Antibody Fv design against peptidyl-prolyl cis-trans isomerase C

The site on peptidyl-prolyl cis-trans isomerase C posed a problem of mixed chemistry. A helix and its neighboring loops placed acids, bases and amides beside a few hydrophobic side chains, so a binder had to cover nonpolar surface without stranding charged groups. All structures and binding outcomes here were predictions from modeling, not measurements.

Target sequence: MVPMLLGWHGDDSMAIRRAHASHILLRQKSDAVRILSEIQEAKKPLKVFEKAAKKHSKCPSGQRGGDLGWFHERQMAREFSAACFEQPLKEVDRFVKTEFGYHLIWVHERDE

Starting Fv: VH: EVQLVESGGGLVKPGGSLKLSCTASGFTFSNKRMSWVRQTPEKRLEWVAFIRPSANTKYYPDTVKGRFTISRDNAENTLYLQMSSLKSEDTAIYYCARGLNTAFAYWGLGTTLTVSS VL: DIQMTQSPSSLSASLGGRVTITCKASQDLDDPLAWYQHKPGKGPRLLIHYIDHLLPGIPSRFSGSGSGRDYSFSISNLEPEDVATYYCLQSYRGFSFGAGTKLELK

Numbering is sequential along each chain. H: and L: mark the binder's heavy and light chains, and unprefixed residues belong to the target. Each candidate was made from, and compared with, the best design so far, called the incumbent.

The first candidate combined H:Arg52Trp and L:Asp31Trp. In CDR-H2, the arginine had lain against Pro88 and formed salt bridges with Glu91 and Asp93, while the CDR-L1 aspartate had paired with Lys29. The mutations were predicted to render the binder less potent. No reliable pose emerged, plausibly because neutral indoles could replace none of those ion pairs.

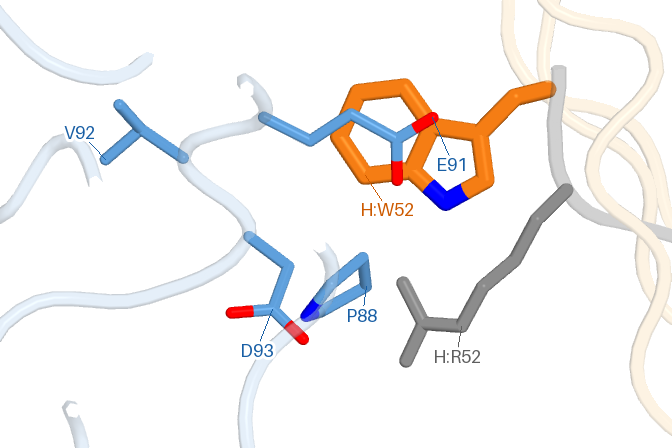
H:Arg52Trp near Pro88, Glu91 and Asp93, with the old side chain gray, the new one orange and target residues blue. These views use one predicted model apiece and draw its polar contacts as dashes; the text goes by what most predictions agree on, which may be fewer bonds.

Next came H:Asn101Thr with L:His53Ser. The CDR-H3 asparagine had touched Leu36 and hydrogen-bonded to Ser37 and, through its backbone, Gln40. The CDR-L2 histidine had rested on Val33. The computed verdict was an impaired binder. The model could not place it with confidence, and the smaller side chains may have fallen short of the helix.

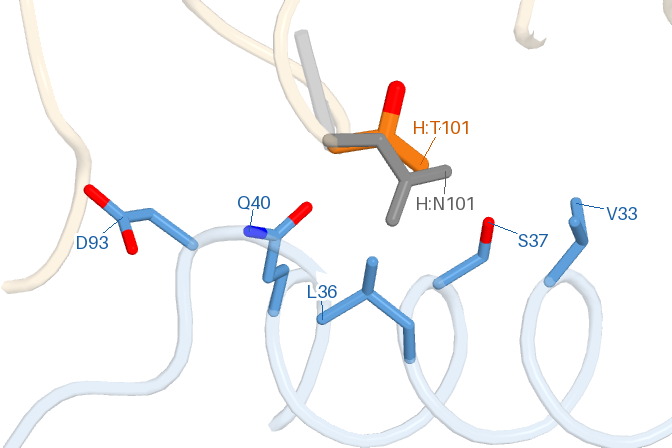
H:Asn101Thr beside Leu36, Ser37 and Gln40.

H:Ser54Asp and H:Asn101His changed a CDR-H2 serine with no steady contact and that same helix-facing asparagine. What followed for predicted binding was a large enhancement, and this candidate became the incumbent. H:His101 kept the asparagine's contacts, packed against Val33 and hydrogen-bonded to its backbone. An imidazole seemed suited to this spot, offering polar atoms on a flat ring. H:Asp54 made no steady contact, although its contribution could not be excluded.

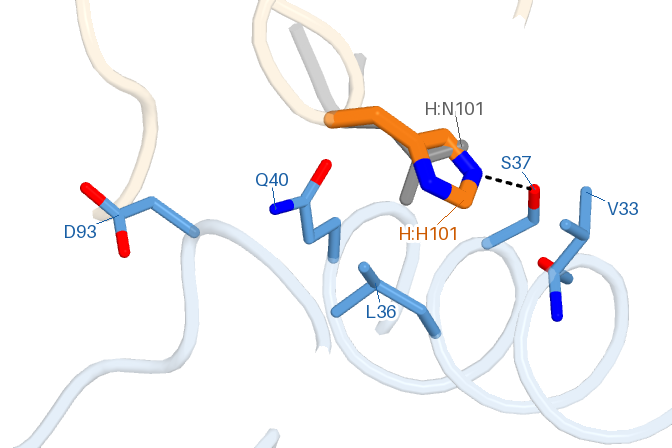
H:Asn101His beside Val33, Leu36, Ser37 and Gln40.

H:His101Pro then replaced the histidine that spanned Val33, Leu36, Ser37 and Gln40. Under this mutation, predicted affinity fell sharply. No dependable pose was found. Proline lacks both a polar side chain and a backbone NH, and it may also have bent the loop away from the helix.

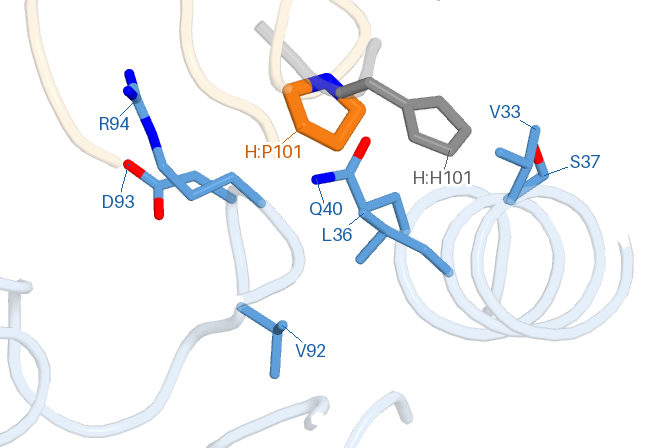
H:His101Pro laid onto the earlier design's pose, near Val33, Leu36, Ser37 and Gln40.

H:Leu100Gln was paired with L:Tyr50Ile. The CDR-H3 leucine had packed on Glu41, and the CDR-L2 tyrosine had covered Val33 and Phe95 while its backbone bonded to Lys29. The pair likely disfavored complex formation. The binder adopted a different pose, in which H:Gln100 grazed Glu112 and L:Ile50 had no steady partner. Losing either nonpolar contact could have loosened the original placement.

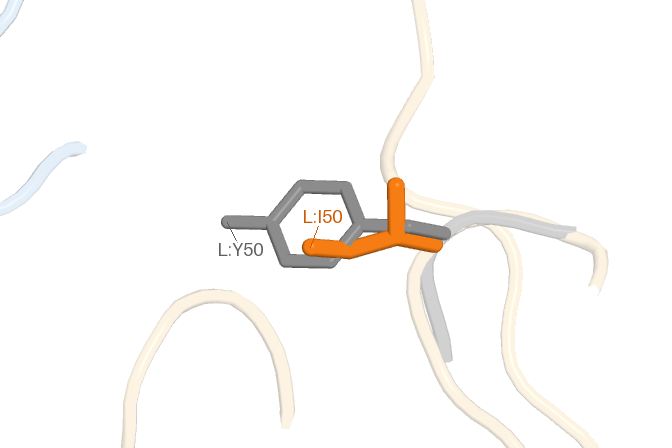
L:Tyr50Ile with the old binder laid onto the new pose and no target residue close enough to draw.

H:Thr28Leu altered a CDR-H1 residue lying on Lys43, and the accompanying H:His101Asn restored the starting residue at the Val33-to-Gln40 stretch. Together they were predicted to make the binder less potent. H:Leu28 still touched Lys43, but H:Asn101 lost both Val33 contacts. H:Tyr106 also lost its bond to Glu41, while the L:Ser91 backbone gained one to Arg94. Since H:Asp54 remained, the result suggested, without proving, that the histidine mattered.

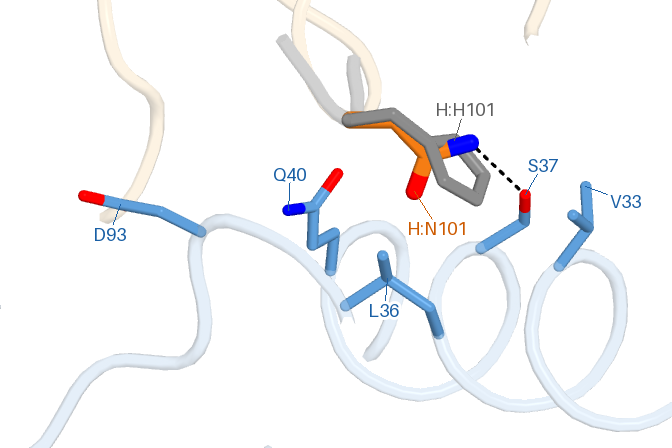
H:His101Asn beside Val33, Leu36, Ser37 and Gln40.

The next candidate carried H:Lys32Gln and L:Pro32Tyr, in CDR-H1 and CDR-L1. The lysine had leaned on Glu41, and the proline had made no steady contact. The modeled verdict was a much improved binder, which became the incumbent. H:Gln32 hydrogen-bonded to the Gln40 backbone, and L:Tyr32 packed on Arg94 and bonded to the Phe95 backbone. The L:Ser91 backbone also engaged Arg94, while L:Asp31 lost contact with Phe95. Both new side chains could satisfy exposed main-chain groups, so either or both may have helped.

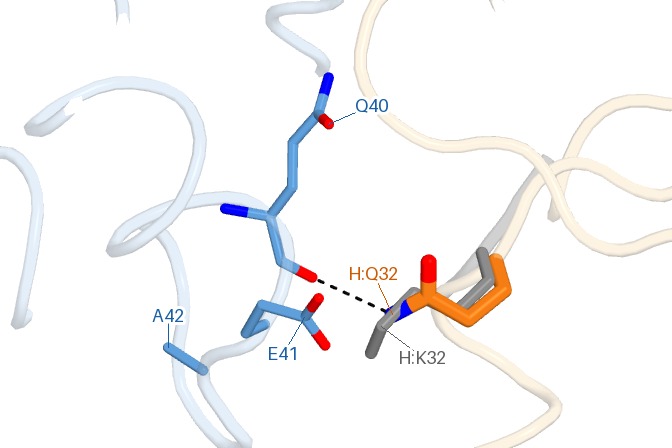
H:Lys32Gln near Gln40, Glu41 and Ala42.

H:Arg33Lys and L:Tyr50Trp followed. The CDR-H1 arginine had bonded to Gln40 and formed a salt bridge with Asp93, and the tyrosine had packed on Val33 and Phe95. The predicted consequence was severe impairment of binding, and no trustworthy pose remained. Lysine kept the charge but perhaps could not bridge two partners as guanidinium did, and tryptophan may have been too bulky.

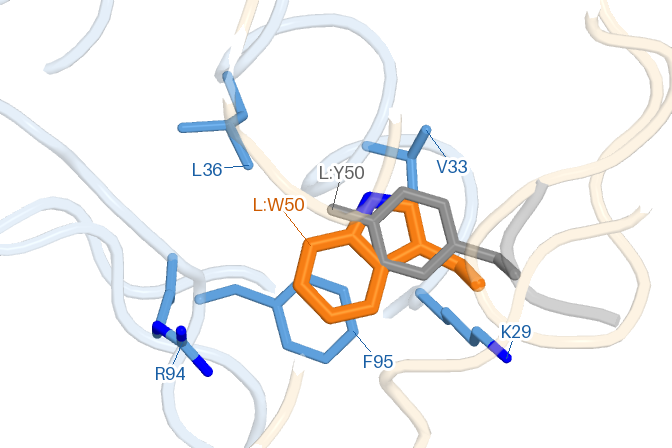
L:Tyr50Trp near Lys29, Val33 and Phe95.

L:Tyr92Ser removed a CDR-L3 ring that had only brushed Arg94. Predicted affinity held about steady, and the incumbent stayed. L:Ser92 bonded to Arg94 through its backbone, which suggested that the ring had contributed little.

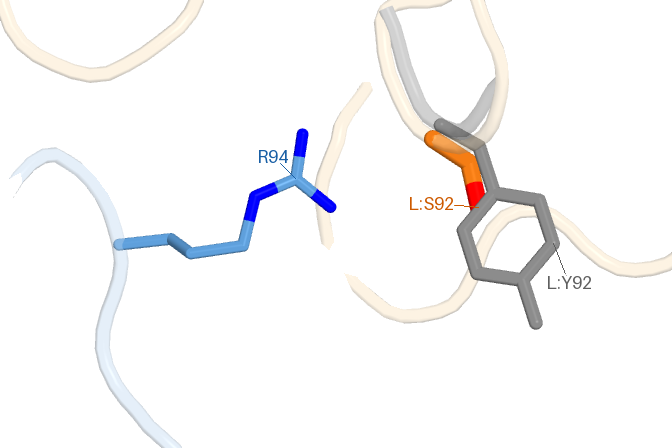
L:Tyr92Ser beside Arg94.

H:Arg52Ile and L:Tyr32Glu replaced the arginine that paired with Glu91 and Asp93 and the tyrosine that met Arg94 and Phe95. The combination was predicted to disfavor complex formation strongly, and the model settled on no pose. Isoleucine offered the acids no partner, and any attraction between the new glutamate and Arg94 apparently failed to compensate.

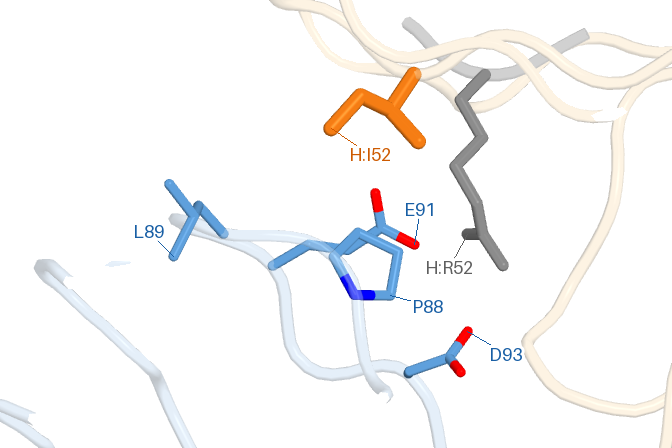
H:Arg52Ile near Pro88, Glu91 and Asp93.

H:Leu100Tyr enlarged a residue that now only skimmed Ser37, Gln40 and Glu41. The mutation rendered the modeled binder far less potent. H:Tyr100 packed against Ser37 and hydrogen-bonded to it, but H:Arg33 lost its bond to Gln40 while gaining contact with Glu91. The ring may have disturbed a neighboring interaction worth more than the one it added.

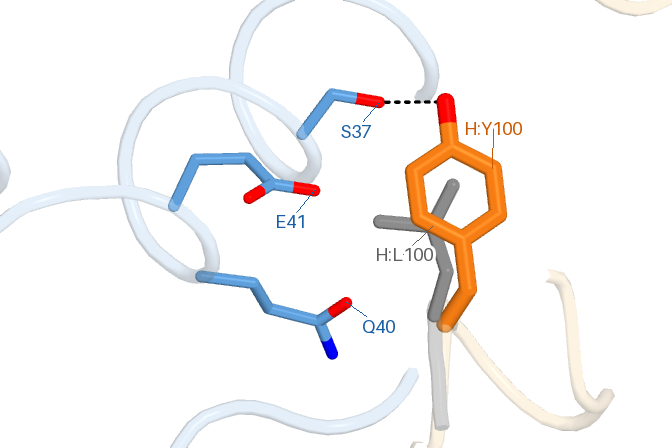
H:Leu100Tyr beside Ser37, Gln40 and Glu41.

H:Gly99Leu added a side chain at a CDR-H3 position with no steady target contact. The computed verdict was a greatly improved binder, and it became the incumbent. H:Leu99 made no steady contact either. H:Leu100 now packed on Ser37, while the H:Arg98 salt bridge to Glu41 and the L:Tyr32 bond to Phe95 disappeared. These contacts did not explain the gain, though replacing a flexible glycine may have steadied the loop.

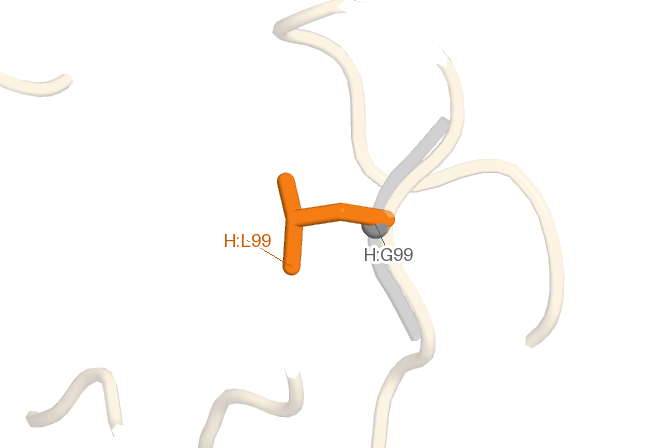
H:Gly99Leu, with no target residue close enough to draw.

H:Arg52Ser, made alone, shortened the residue that reached Pro88, Glu91 and Asp93. What followed in the prediction was a large impairment. The serine had no steady contact, H:Arg33 lost its links to Gln40 and Asp93, and H:Asn31 lost its bond to the Ala42 backbone, although H:Arg98 regained Glu41. The arginine at H:52 thus appeared to anchor the surrounding polar network as well as its own salt bridges.

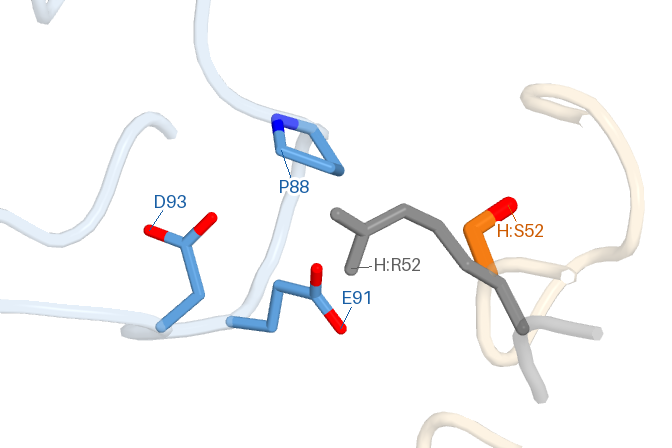
H:Arg52Ser near Pro88, Glu91 and Asp93.

L:Tyr92Val changed a residue whose backbone now bonded to Arg94. Under this mutation, expected affinity stayed about level, and the incumbent was kept. Valine made only glancing contact with Arg94, and L:Tyr50 stopped packing on Lys29. As with serine, side-chain identity seemed to matter little here.

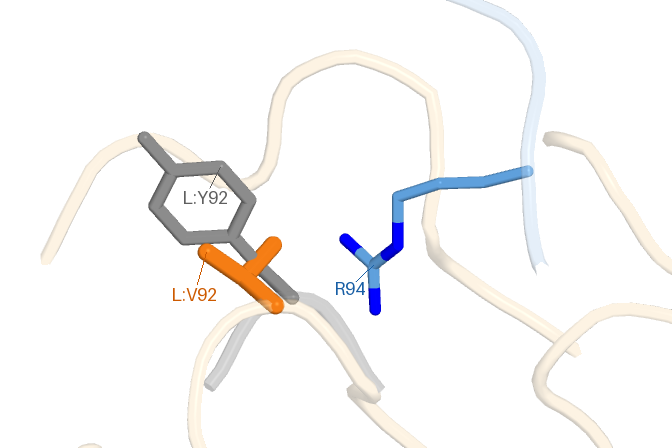
L:Tyr92Val beside Arg94.

H:Thr28Tyr and H:Asn31Trp put two aromatics into CDR-H1, where the threonine had grazed Lys43 and the asparagine had bonded to the backbones of Ala42 and Lys43. The pair likely disfavored complex formation. H:Tyr28 packed on Ala42 and Lys43, and H:Trp31 touched Pro45 and kept only the Lys43 bond. H:Arg98 regained Glu41, but H:Arg33 lost Gln40. The added packing apparently did not repay the lost hydrogen bonds.

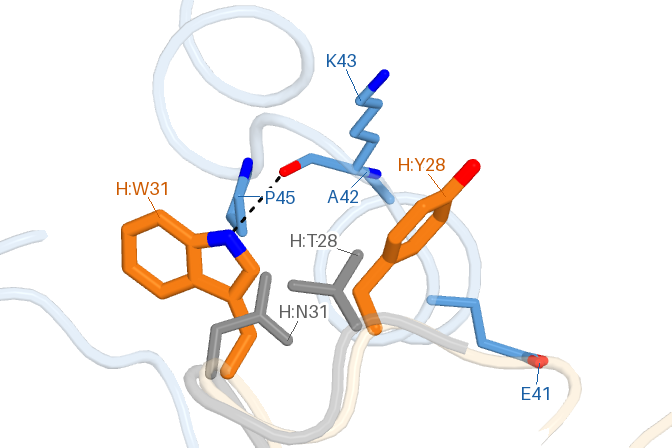
H:Asn31Trp and H:Thr28Tyr near Ala42, Lys43 and Pro45.

H:Arg52Tyr with L:Tyr50Phe replaced the partner of Glu91 and Asp93 and removed the hydroxyl from the ring on Lys29, Val33 and Phe95. The mutations were predicted to leave the binder less potent. H:Tyr52 packed on Pro88 and both acids and hydrogen-bonded to Asp93, but formed no salt bridges. L:Phe50 still covered Val33 and Phe95 and bonded to Lys29 through its backbone, and L:Tyr32 regained its Phe95 bond. Lost charge was the likelier cause, although the two mutations were not separated.

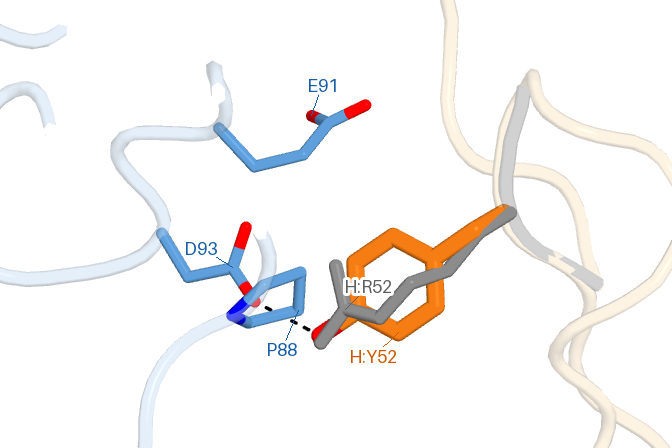
H:Arg52Tyr near Pro88, Glu91 and Asp93.

The best design overall was therefore the H:Gly99Leu candidate, which also carried H:Lys32Gln, H:Ser54Asp, H:Asn101His and L:Pro32Tyr. Its interface was modeled with confidence, and it was predicted to bind far better than the starting Fv.

Final Fv: VH: EVQLVESGGGLVKPGGSLKLSCTASGFTFSNQRMSWVRQTPEKRLEWVAFIRPDANTKYYPDTVKGRFTISRDNAENTLYLQMSSLKSEDTAIYYCARLLHTAFAYWGLGTTLTVSS VL: DIQMTQSPSSLSASLGGRVTITCKASQDLDDYLAWYQHKPGKGPRLLIHYIDHLLPGIPSRFSGSGSGRDYSFSISNLEPEDVATYYCLQSYRGFSFGAGTKLELK

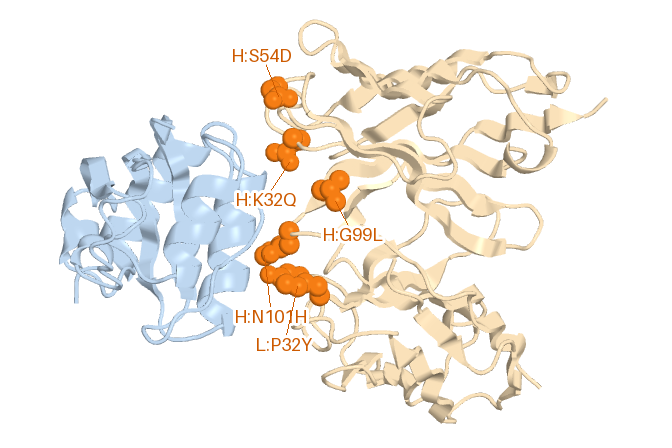
The final complex, with the target pale blue, the binder pale orange and side chains that differ from the start as orange spheres.

The predictions favored long, positively charged side chains facing Glu91 and Asp93, namely arginine at H:52 and, on less direct evidence, at H:33. Along the helix they favored histidine at H:101, able to pack and hydrogen-bond at once, and leucine at H:100 and H:99. Neutral amides at H:31 and H:32 suited the backbone from Gln40 to Lys43, and H:Tyr106 supplied a bond to Glu41. On the light chain, the preferred arrangement had tyrosine at L:50 over Val33 and Phe95, tyrosine at L:32 against Arg94, and aspartate at L:31 opposite Lys29, though none was tested alone. L:92 tolerated smaller residues. The changes to avoid, by these predictions, were a neutral residue at H:52, proline at H:101, and added aromatic bulk at H:100 or in CDR-H1, where new contacts came at the expense of existing hydrogen bonds.